# Tuning a nanobody against a cyclase

The target is a protein annotated as a cyclase, possibly one domain of a larger chain. The binding site combines a helical stretch, the loop that follows it and neighbouring strands.

Target sequence: MPYLLVRHKVADFSNWKPIFDEHEPTRANAGSQGGLLFRSVDDPNEVFVLLEWDAQSRAREFAQSEDLRQAMDRAGVLGPPDVYFMDIVERLPA

Starting nanobody: EVQLVESGGGLVQPGGSLRLSCAASGGTSSRYRMGWFRQAPGKEREFVAAINTRVGGAAYADSVKGRFTISADNSKNTAYLQMNSLKPEDTAVYYCAKDNSLIRYDWGQGTLVTVSS

The two are predicted to dock like this:
Amino acid sequence: MPYLLVRHKVADFSNWKPIFDEHEPTRANAGSQGGLLFRSVDDPNEVFVLLEWDAQSRAREFAQSEDLRQAMDRAGVLGPPDVYFMDIVERLPA
Amino acid sequence: EVQLVESGGGLVQPGGSLRLSCAASGGTSSRYRMGWFRQAPGKEREFVAAINTRVGGAAYADSVKGRFTISADNSKNTAYLQMNSLKPEDTAVYYCAKDNSLIRYDWGQGTLVTVSS
Repeated sequence: MPYLLVRHKVADFSNWKPIFDEHEPTRANAGSQGGLLFRSVDDPNEVFVLLEWDAQSRAREFAQSEDLRQAMDRAGVLGPPDVYFMDIVERLPA
Repeated sequence: EVQLVESGGGLVQPGGSLRLSCAASGGTSSRYRMGWFRQAPGKEREFVAAINTRVGGAAYADSVKGRFTISADNSKNTAYLQMNSLKPEDTAVYYCAKDNSLIRYDWGQGTLVTVSS
């Protein structure tokens, strides 16, 4: 099961979040299956986005897309992101 | 294809100041997200500062906060890094970068900054 993890800083989470939410149909059409959004407890403008994808190639295409670039400009992303393309090995029990 | 050219590097004594410039030309993509990175000999390239002029905002590496200021002049397609209170540890090649997406950056050729007595 392919996953994409992104960590980046944003100028203002409350401005970033609505733009991220508006982008959901684009992510879904690109192959995203949903995931989790995190905020750092120490820096509320540091966000982590963990998304499941139907294929690693589609996650990589999305990560390079012009549409994502434009969304990141509007959302106030401040570089650099940390980006990891991963496969799930196991869902751990509690 | 965006071309990025850095300038303003040089030799400076500890405690001194330098201002780096990065002129962007070519390409059709907006230049809202720009940044500065540096690489000392034998070390990995590290983040220094970034700016997003679409919404206003900047971020800095902890090691340079309070000493370095990133700015931009969109009318000149130019980003700047004002470096004050320079230390020997700031010695590196400084690279300008345009942030295009999660994993795509356009890079300049770099400008050398040497901080030494």

Every structure and binding effect here is computed, not measured. Numbering runs sequentially along each chain, without an antibody scheme. Each round mutates the incumbent, the best nanobody so far.

## Round 1: Ile103Gln/Arg104Asn

Problem: Up, down or flat: predicted binding after Ile103Gln/Arg104Asn?

Solution: Sharply down. In the nanobody's CDR3 loop, Ile103 rests against target Ala63, Gln64, Val83 and Phe85, whereas glutamine only grazes the first two. Asn104 also loses arginine's contact with target Gln64. Lost hydrophobic packing is a plausible cause, though the mutations are not separated.

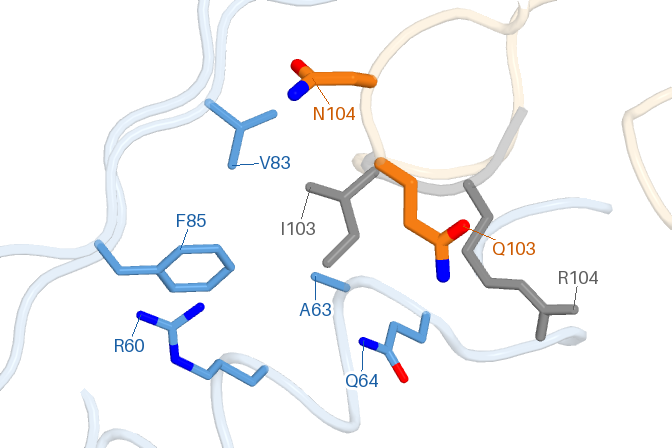
Ile103Gln/Arg104Asn, with old side chains gray, new ones orange, and target residues including Gln64, Val83 and Phe85 blue. These views use one predicted model apiece and draw its polar contacts as dashes; the discussion ignores those that don't recur across predictions.

## Round 2: Gly57Thr/Leu102Phe

Problem: True or false: Gly57Thr/Leu102Phe is predicted to bind less tightly than the incumbent.

Solution: True, far less tightly, with no reliable binding pose. CDR3's Leu102 nestles among target Val6, Ala63, Leu68, Met72, Pro81 and Val83, while CDR2's Gly57 skims target Ala11 and Leu78. Either larger replacement could crowd its surroundings.

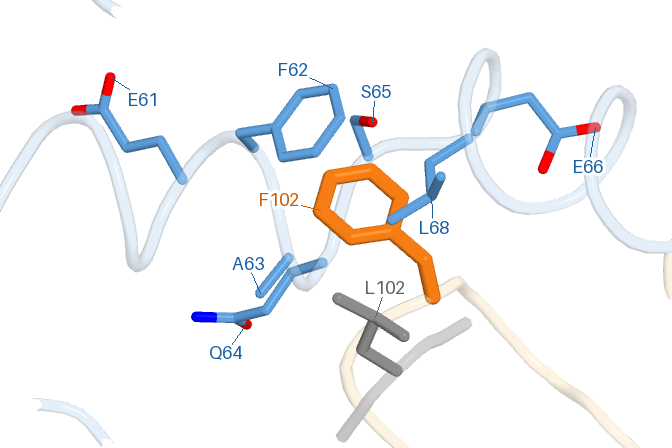
Leu102Phe laid onto the incumbent's pose, near target Ala63, Gln64 and Leu68.

## Round 3: Val55Arg

Problem: What does Val55Arg do to modelled binding?

Solution: It severely impairs it. CDR2's Val55 lies against Gly76 in the target loop, and the variant has no dependable placement. A long, charged side chain may not suit such a close approach to the backbone.

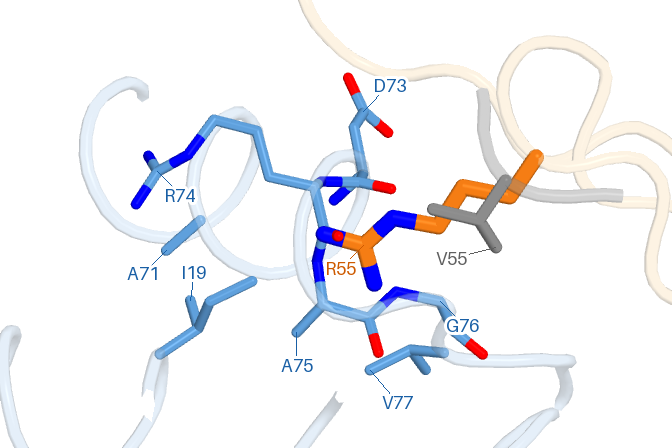
Val55Arg laid onto the incumbent's pose, near target Arg74, Ala75 and Gly76.

## Round 4: Asp99Arg/Arg104Asn

Problem: Should we expect Asp99Arg/Arg104Asn to bind worse than the incumbent?

Solution: Yes, far worse. In CDR3, Asp99 brushes target Gly79 and Pro81, and Arg104 meets target Gln64. Arginine may be too bulky at position 99, but the modelled complex is too uncertain to assign blame.

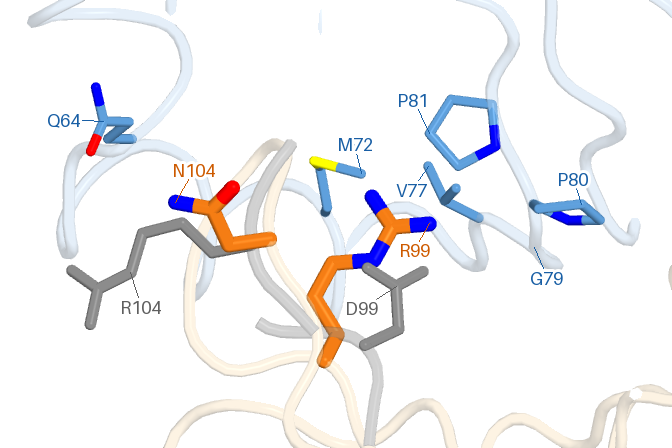
Asp99Arg/Arg104Asn laid onto the incumbent's pose, near target Gln64, Gly79 and Pro81.

## Round 5: Leu102Trp/Tyr105Met

Problem: Does predicted binding go up, go down or stay flat after Leu102Trp/Tyr105Met?

Solution: Far down, leaving no trustworthy pose. Tryptophan may overfill the hydrophobic pocket that holds Leu102, while methionine removes the CDR3 aromatic ring lying against target Pro80. Either could be responsible.

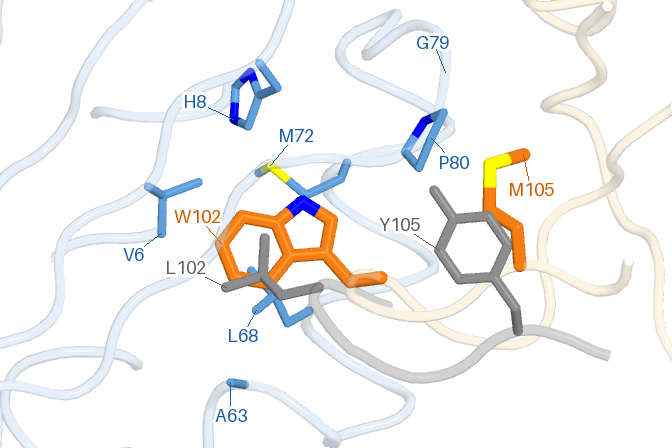
Leu102Trp/Tyr105Met near target Val6, Leu68, Met72 and Pro80.

## Round 6: Asn100Tyr/Ser101Tyr

Problem: True or false: Asn100Tyr/Ser101Tyr weakens computed binding.

Solution: True. Asn100 only grazes target Arg69, whereas Tyr100 reaches target Gly79 and Pro80. Tyr101 trades serine's hydrogen bond to the target's Ala63 backbone for one to Glu66, and touches target Gln64, Ser65 and Arg69. The nanobody's Arg104 loses its contact. New contacts evidently do not guarantee a better design.

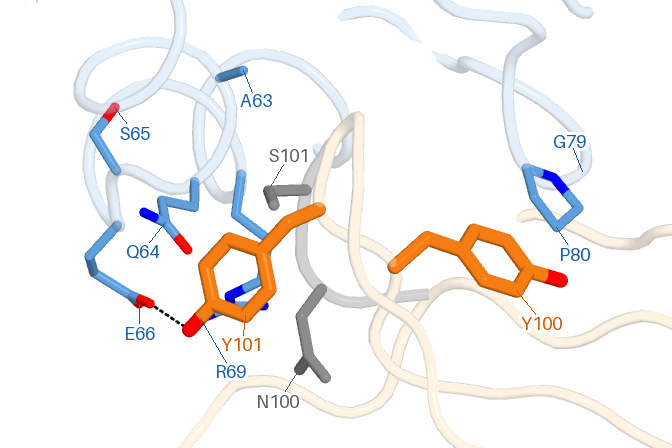
Asn100Tyr/Ser101Tyr near target Glu66, Arg69, Gly79 and Pro80.

## Round 7: Arg33Phe

Problem: How does Arg33Phe affect predicted binding?

Solution: It greatly weakens it. CDR1's Arg33 forms a salt bridge with target Asp73 and lies along target Met72 and Val77. Phenylalanine cannot pair with that negative charge, which may explain why no convincing complex emerges.

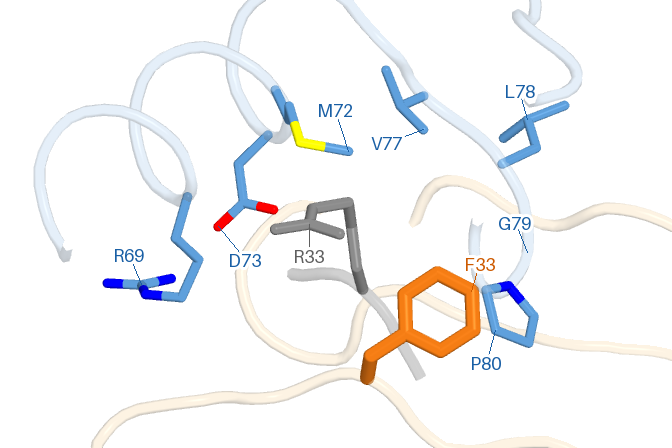
Arg33Phe near target Met72, Asp73 and Val77.

## Round 8: Arg33Leu

Problem: Is Arg33Leu expected to bind worse than the incumbent?

Solution: Yes, much worse, and its placement is uncertain. Leucine is smaller than phenylalanine but equally unable to pair with target Asp73, suggesting that the trouble goes beyond ring bulk to lost charge and reach.

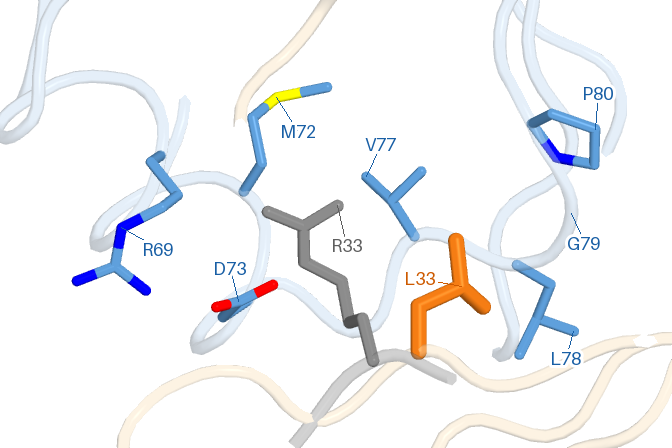
Arg33Leu near target Met72, Asp73 and Val77.

## Round 9: Arg33Tyr/Ser101Ile

Problem: Up, down or flat: modelled binding after Arg33Tyr/Ser101Ile?

Solution: Steeply down, without a credible pose. Tyrosine's hydroxyl cannot recreate the salt bridge to target Asp73, and isoleucine lacks the hydroxyl that serine offers target Ala63. Both mutations may contribute.

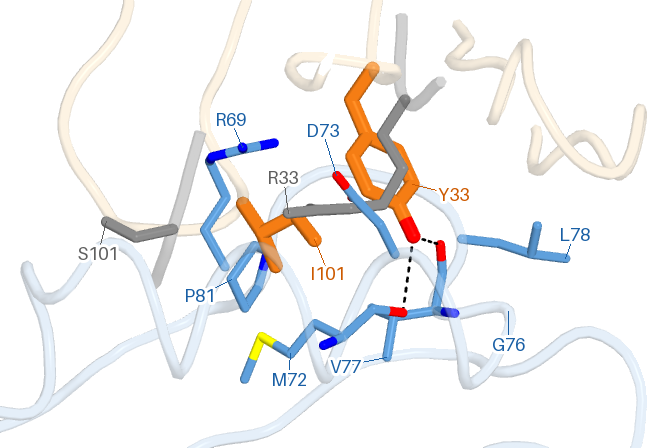
Arg33Tyr/Ser101Ile with target Arg69, Met72 and Asp73.

## Round 10: Ser101Val

Problem: True or false: Ser101Val has lower predicted affinity than the incumbent.

Solution: True. Valine still touches target Gln64 but loses the hydrogen bond to target Ala63. The nanobody's Ile103 also slips off target Ala63, and its Arg104 off target Gln64, so a larger side chain seems to disturb CDR3's seating.

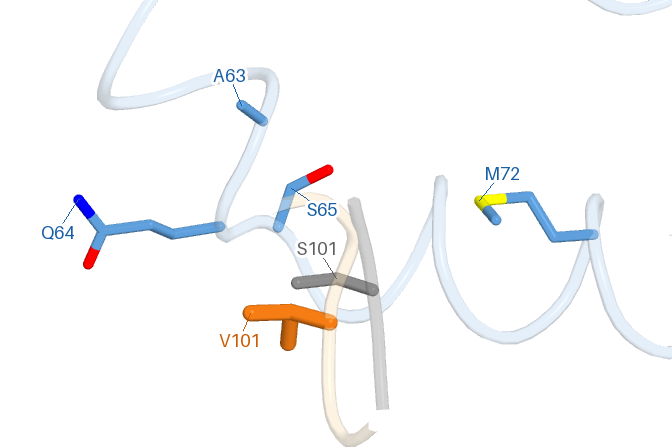
Ser101Val near target Ala63, Gln64 and Ser65.

## Round 11: Tyr32Ala/Gly57Asn

Problem: What does Tyr32Ala/Gly57Asn do to computed binding?

Solution: It impairs it badly. Alanine removes the CDR1 ring that rests on target Asp73, while asparagine adds a polar group near hydrophobic target Leu78. With no reliable structure, the cause stays unresolved.

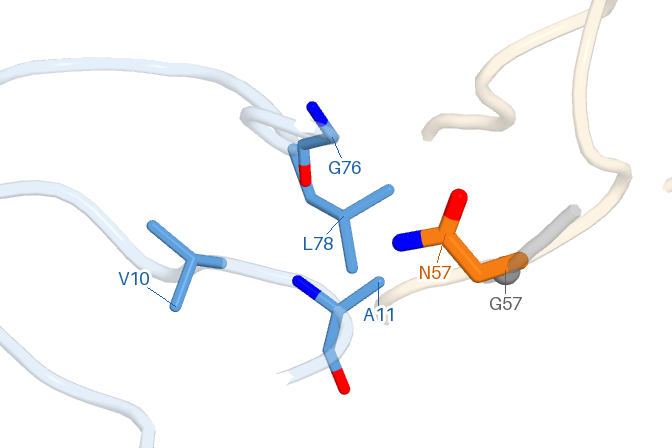
Gly57Asn laid onto the incumbent's pose, near target Ala11 and Leu78.

## Round 12: Arg104Lys

Problem: Should we expect weaker binding from Arg104Lys?

Solution: No, about the same, so the incumbent stays. Lysine keeps the positive charge but makes no lasting contact with target Gln64, suggesting that this contact matters little.

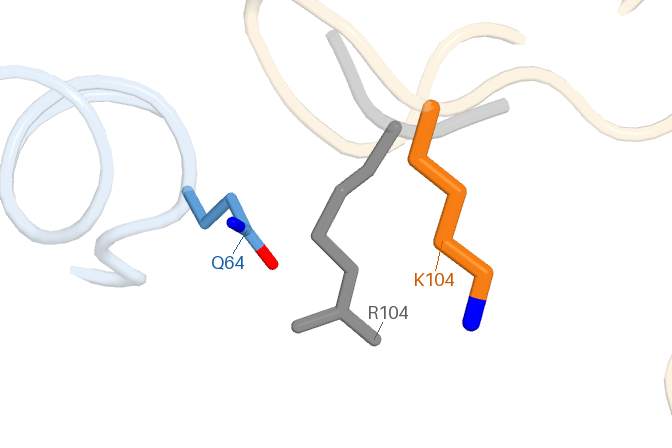
Arg104Lys beside target Gln64.

## Round 13: Leu102Ser

Problem: Up, down or flat: predicted binding after Leu102Ser?

Solution: Far down. Serine still hydrogen-bonds to target Ala63 and touches target Leu68, but abandons Val6, Met72, Pro81 and Val83 in the target pocket. Contacts shift elsewhere, including a new salt bridge from nanobody Asp99 to target Arg69, yet these apparently cannot replace leucine's hydrophobic fit.

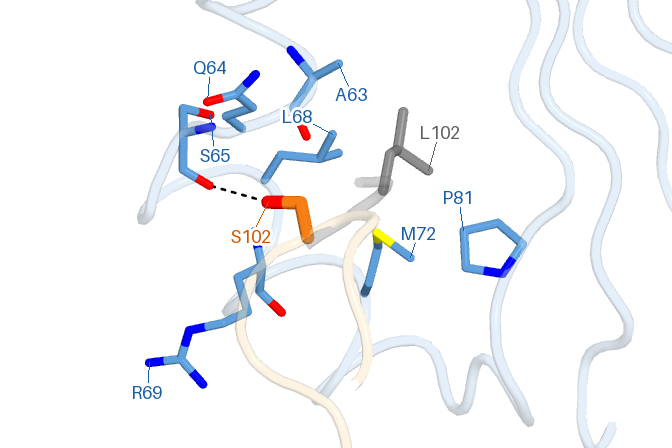
Leu102Ser near target Ala63, Leu68, Met72 and Pro81.

## Round 14: Gly57Ala

Problem: True or false: Gly57Ala is modelled to bind less tightly than the incumbent.

Solution: False; predicted binding is roughly equal. The added methyl group settles against target Leu78, which glycine only skims. There seems to be room for it, but the incumbent is unchanged.

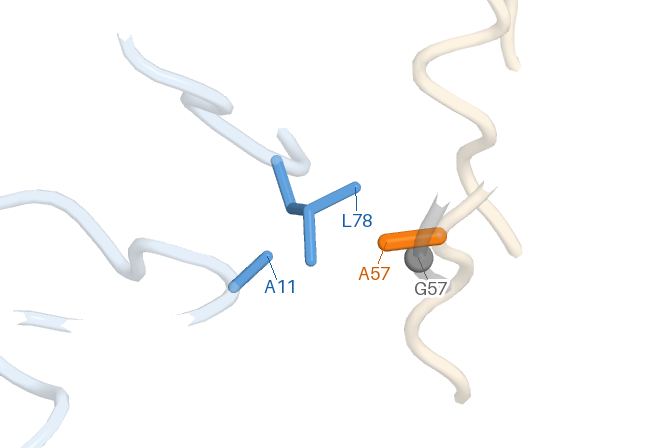
Gly57Ala near target Ala11 and Leu78.

## Round 15: Asp99Pro

Problem: How does Asp99Pro change predicted binding?

Solution: It enhances it, and the variant becomes the incumbent. Aspartate brushes target Gly79 and Pro81, while proline merely grazes target Arg69. Hydrogen bonds from nanobody Ser30 to target Arg69 and nanobody Ser101 to target Ala63 disappear, so contacts do not explain the gain. Proline's restricted backbone may hold CDR3 in a favorable shape.

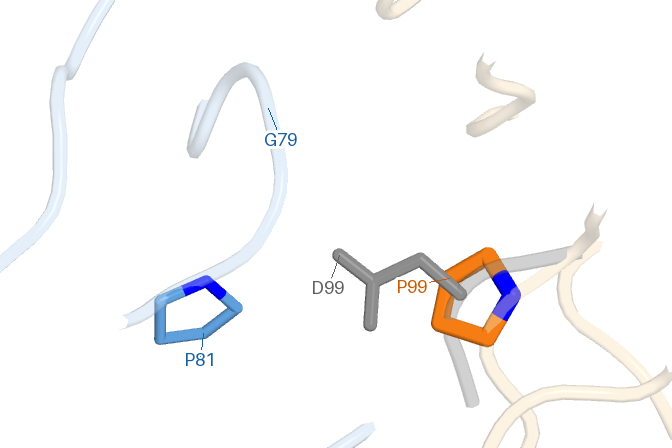
Asp99Pro near target Gly79 and Pro81.

## Round 16: Arg54Tyr/Gly57Ala

Problem: Is Arg54Tyr/Gly57Ala expected to bind worse than the Pro99 incumbent?

Solution: No, better, and both mutations carry forward. CDR2's Tyr54 lies against target Asp73 and Arg74, as arginine does, and Ala57 meets target Leu78. Tyrosine may preserve packing while removing a positive charge beside target Arg74. Gly57Ala alone is neutral on the starting design, which hints at Tyr54, but that mutation is never tested separately.

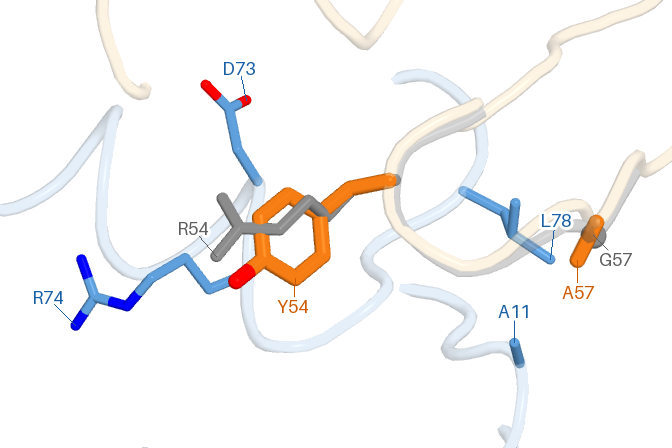
Arg54Tyr/Gly57Ala near target Asp73, Arg74 and Leu78.

## Round 17: Ser101Asn

Problem: Up, down or flat: computed binding after Ser101Asn?

Solution: Down. Asparagine keeps the contact with target Gln64, and nanobody Arg33 and Asn100 gain hydrogen bonds to target Arg69. However, nanobody Phe47 and Ile103 lose their packing against target Gly79 and Ala63, respectively. Again, extra size at position 101 may shift the fit.

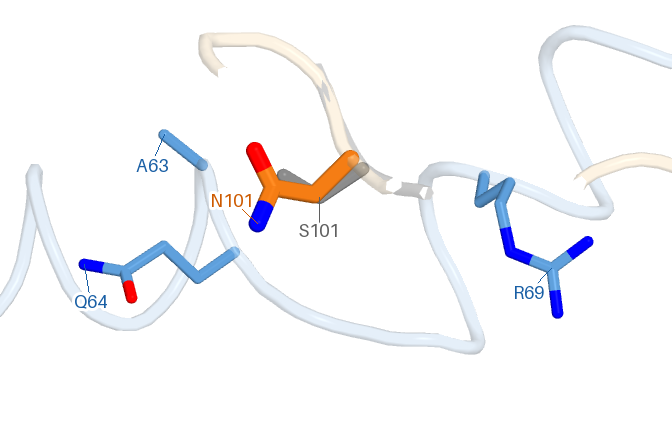
Ser101Asn near target Ala63, Gln64 and Arg69.

## Round 18: Tyr32Phe/Thr53Ser

Problem: True or false: Tyr32Phe/Thr53Ser is predicted to bind less tightly than the incumbent.

Solution: False; the two are about level, and the incumbent stays. Nanobody positions 32 and 30 both lose contact with target Asp73, suggesting those interactions are dispensable. Neither threonine nor serine at CDR2 position 53 steadily touches the target.

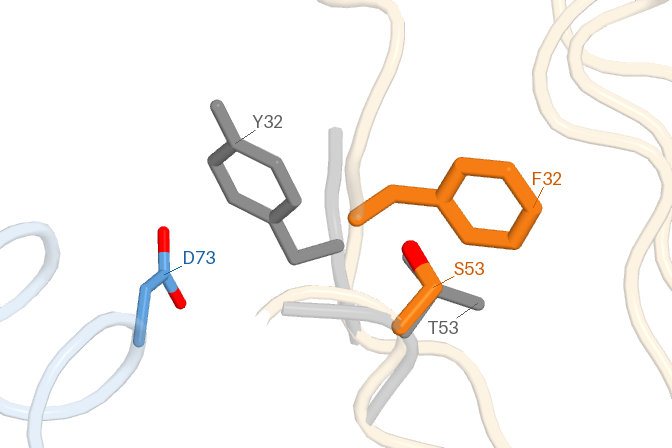
Tyr32Phe/Thr53Ser with target Asp73.

## The resulting design

The best design comes from round 16 and carries Arg54Tyr/Gly57Ala/Asp99Pro. It has a confidently modelled interface and is predicted to bind far better than the start.

Final nanobody: EVQLVESGGGLVQPGGSLRLSCAASGGTSSRYRMGWFRQAPGKEREFVAAINTYVGAAAYADSVKGRFTISADNSKNTAYLQMNSLKPEDTAVYYCAKPNSLIRYDWGQGTLVTVSS

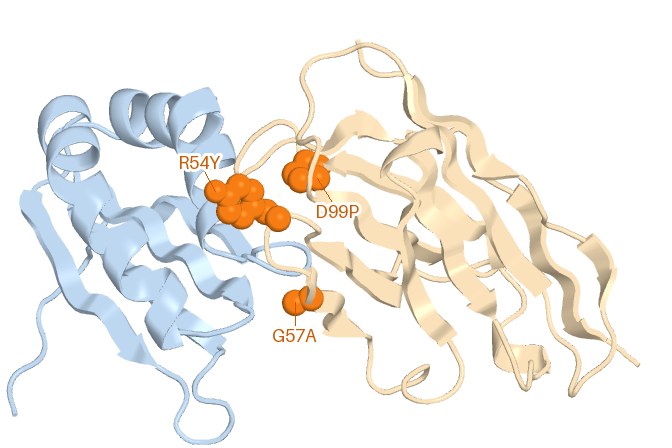
The final complex, with the target pale blue, the nanobody pale orange and side chains that differ from the start as orange spheres.

## What this target wants

The predictions favor a hydrophobic CDR3 anchor: leucine at 102 in the pocket around target Leu68 and Met72, probably supported by isoleucine at 103 against target Val83 and Phe85. They also favor arginine at 33, paired with target Asp73, and compact valine at 55 against target Gly76. Nanobody aromatics Phe37, Phe47 and Tyr105 surround target Pro80, though none is tested alone.

Around that core, the preferred nanobody has proline at 99, a small serine at 101, and tyrosine at 54 together with alanine at 57. Conservative changes at 32, 53 and 104 appear tolerated. The predictions argue against uncharged replacements at 33, arginine at 55, larger residues at 101 and serine at 102. Aromatics at 102 also look risky, although they appear only in paired mutations.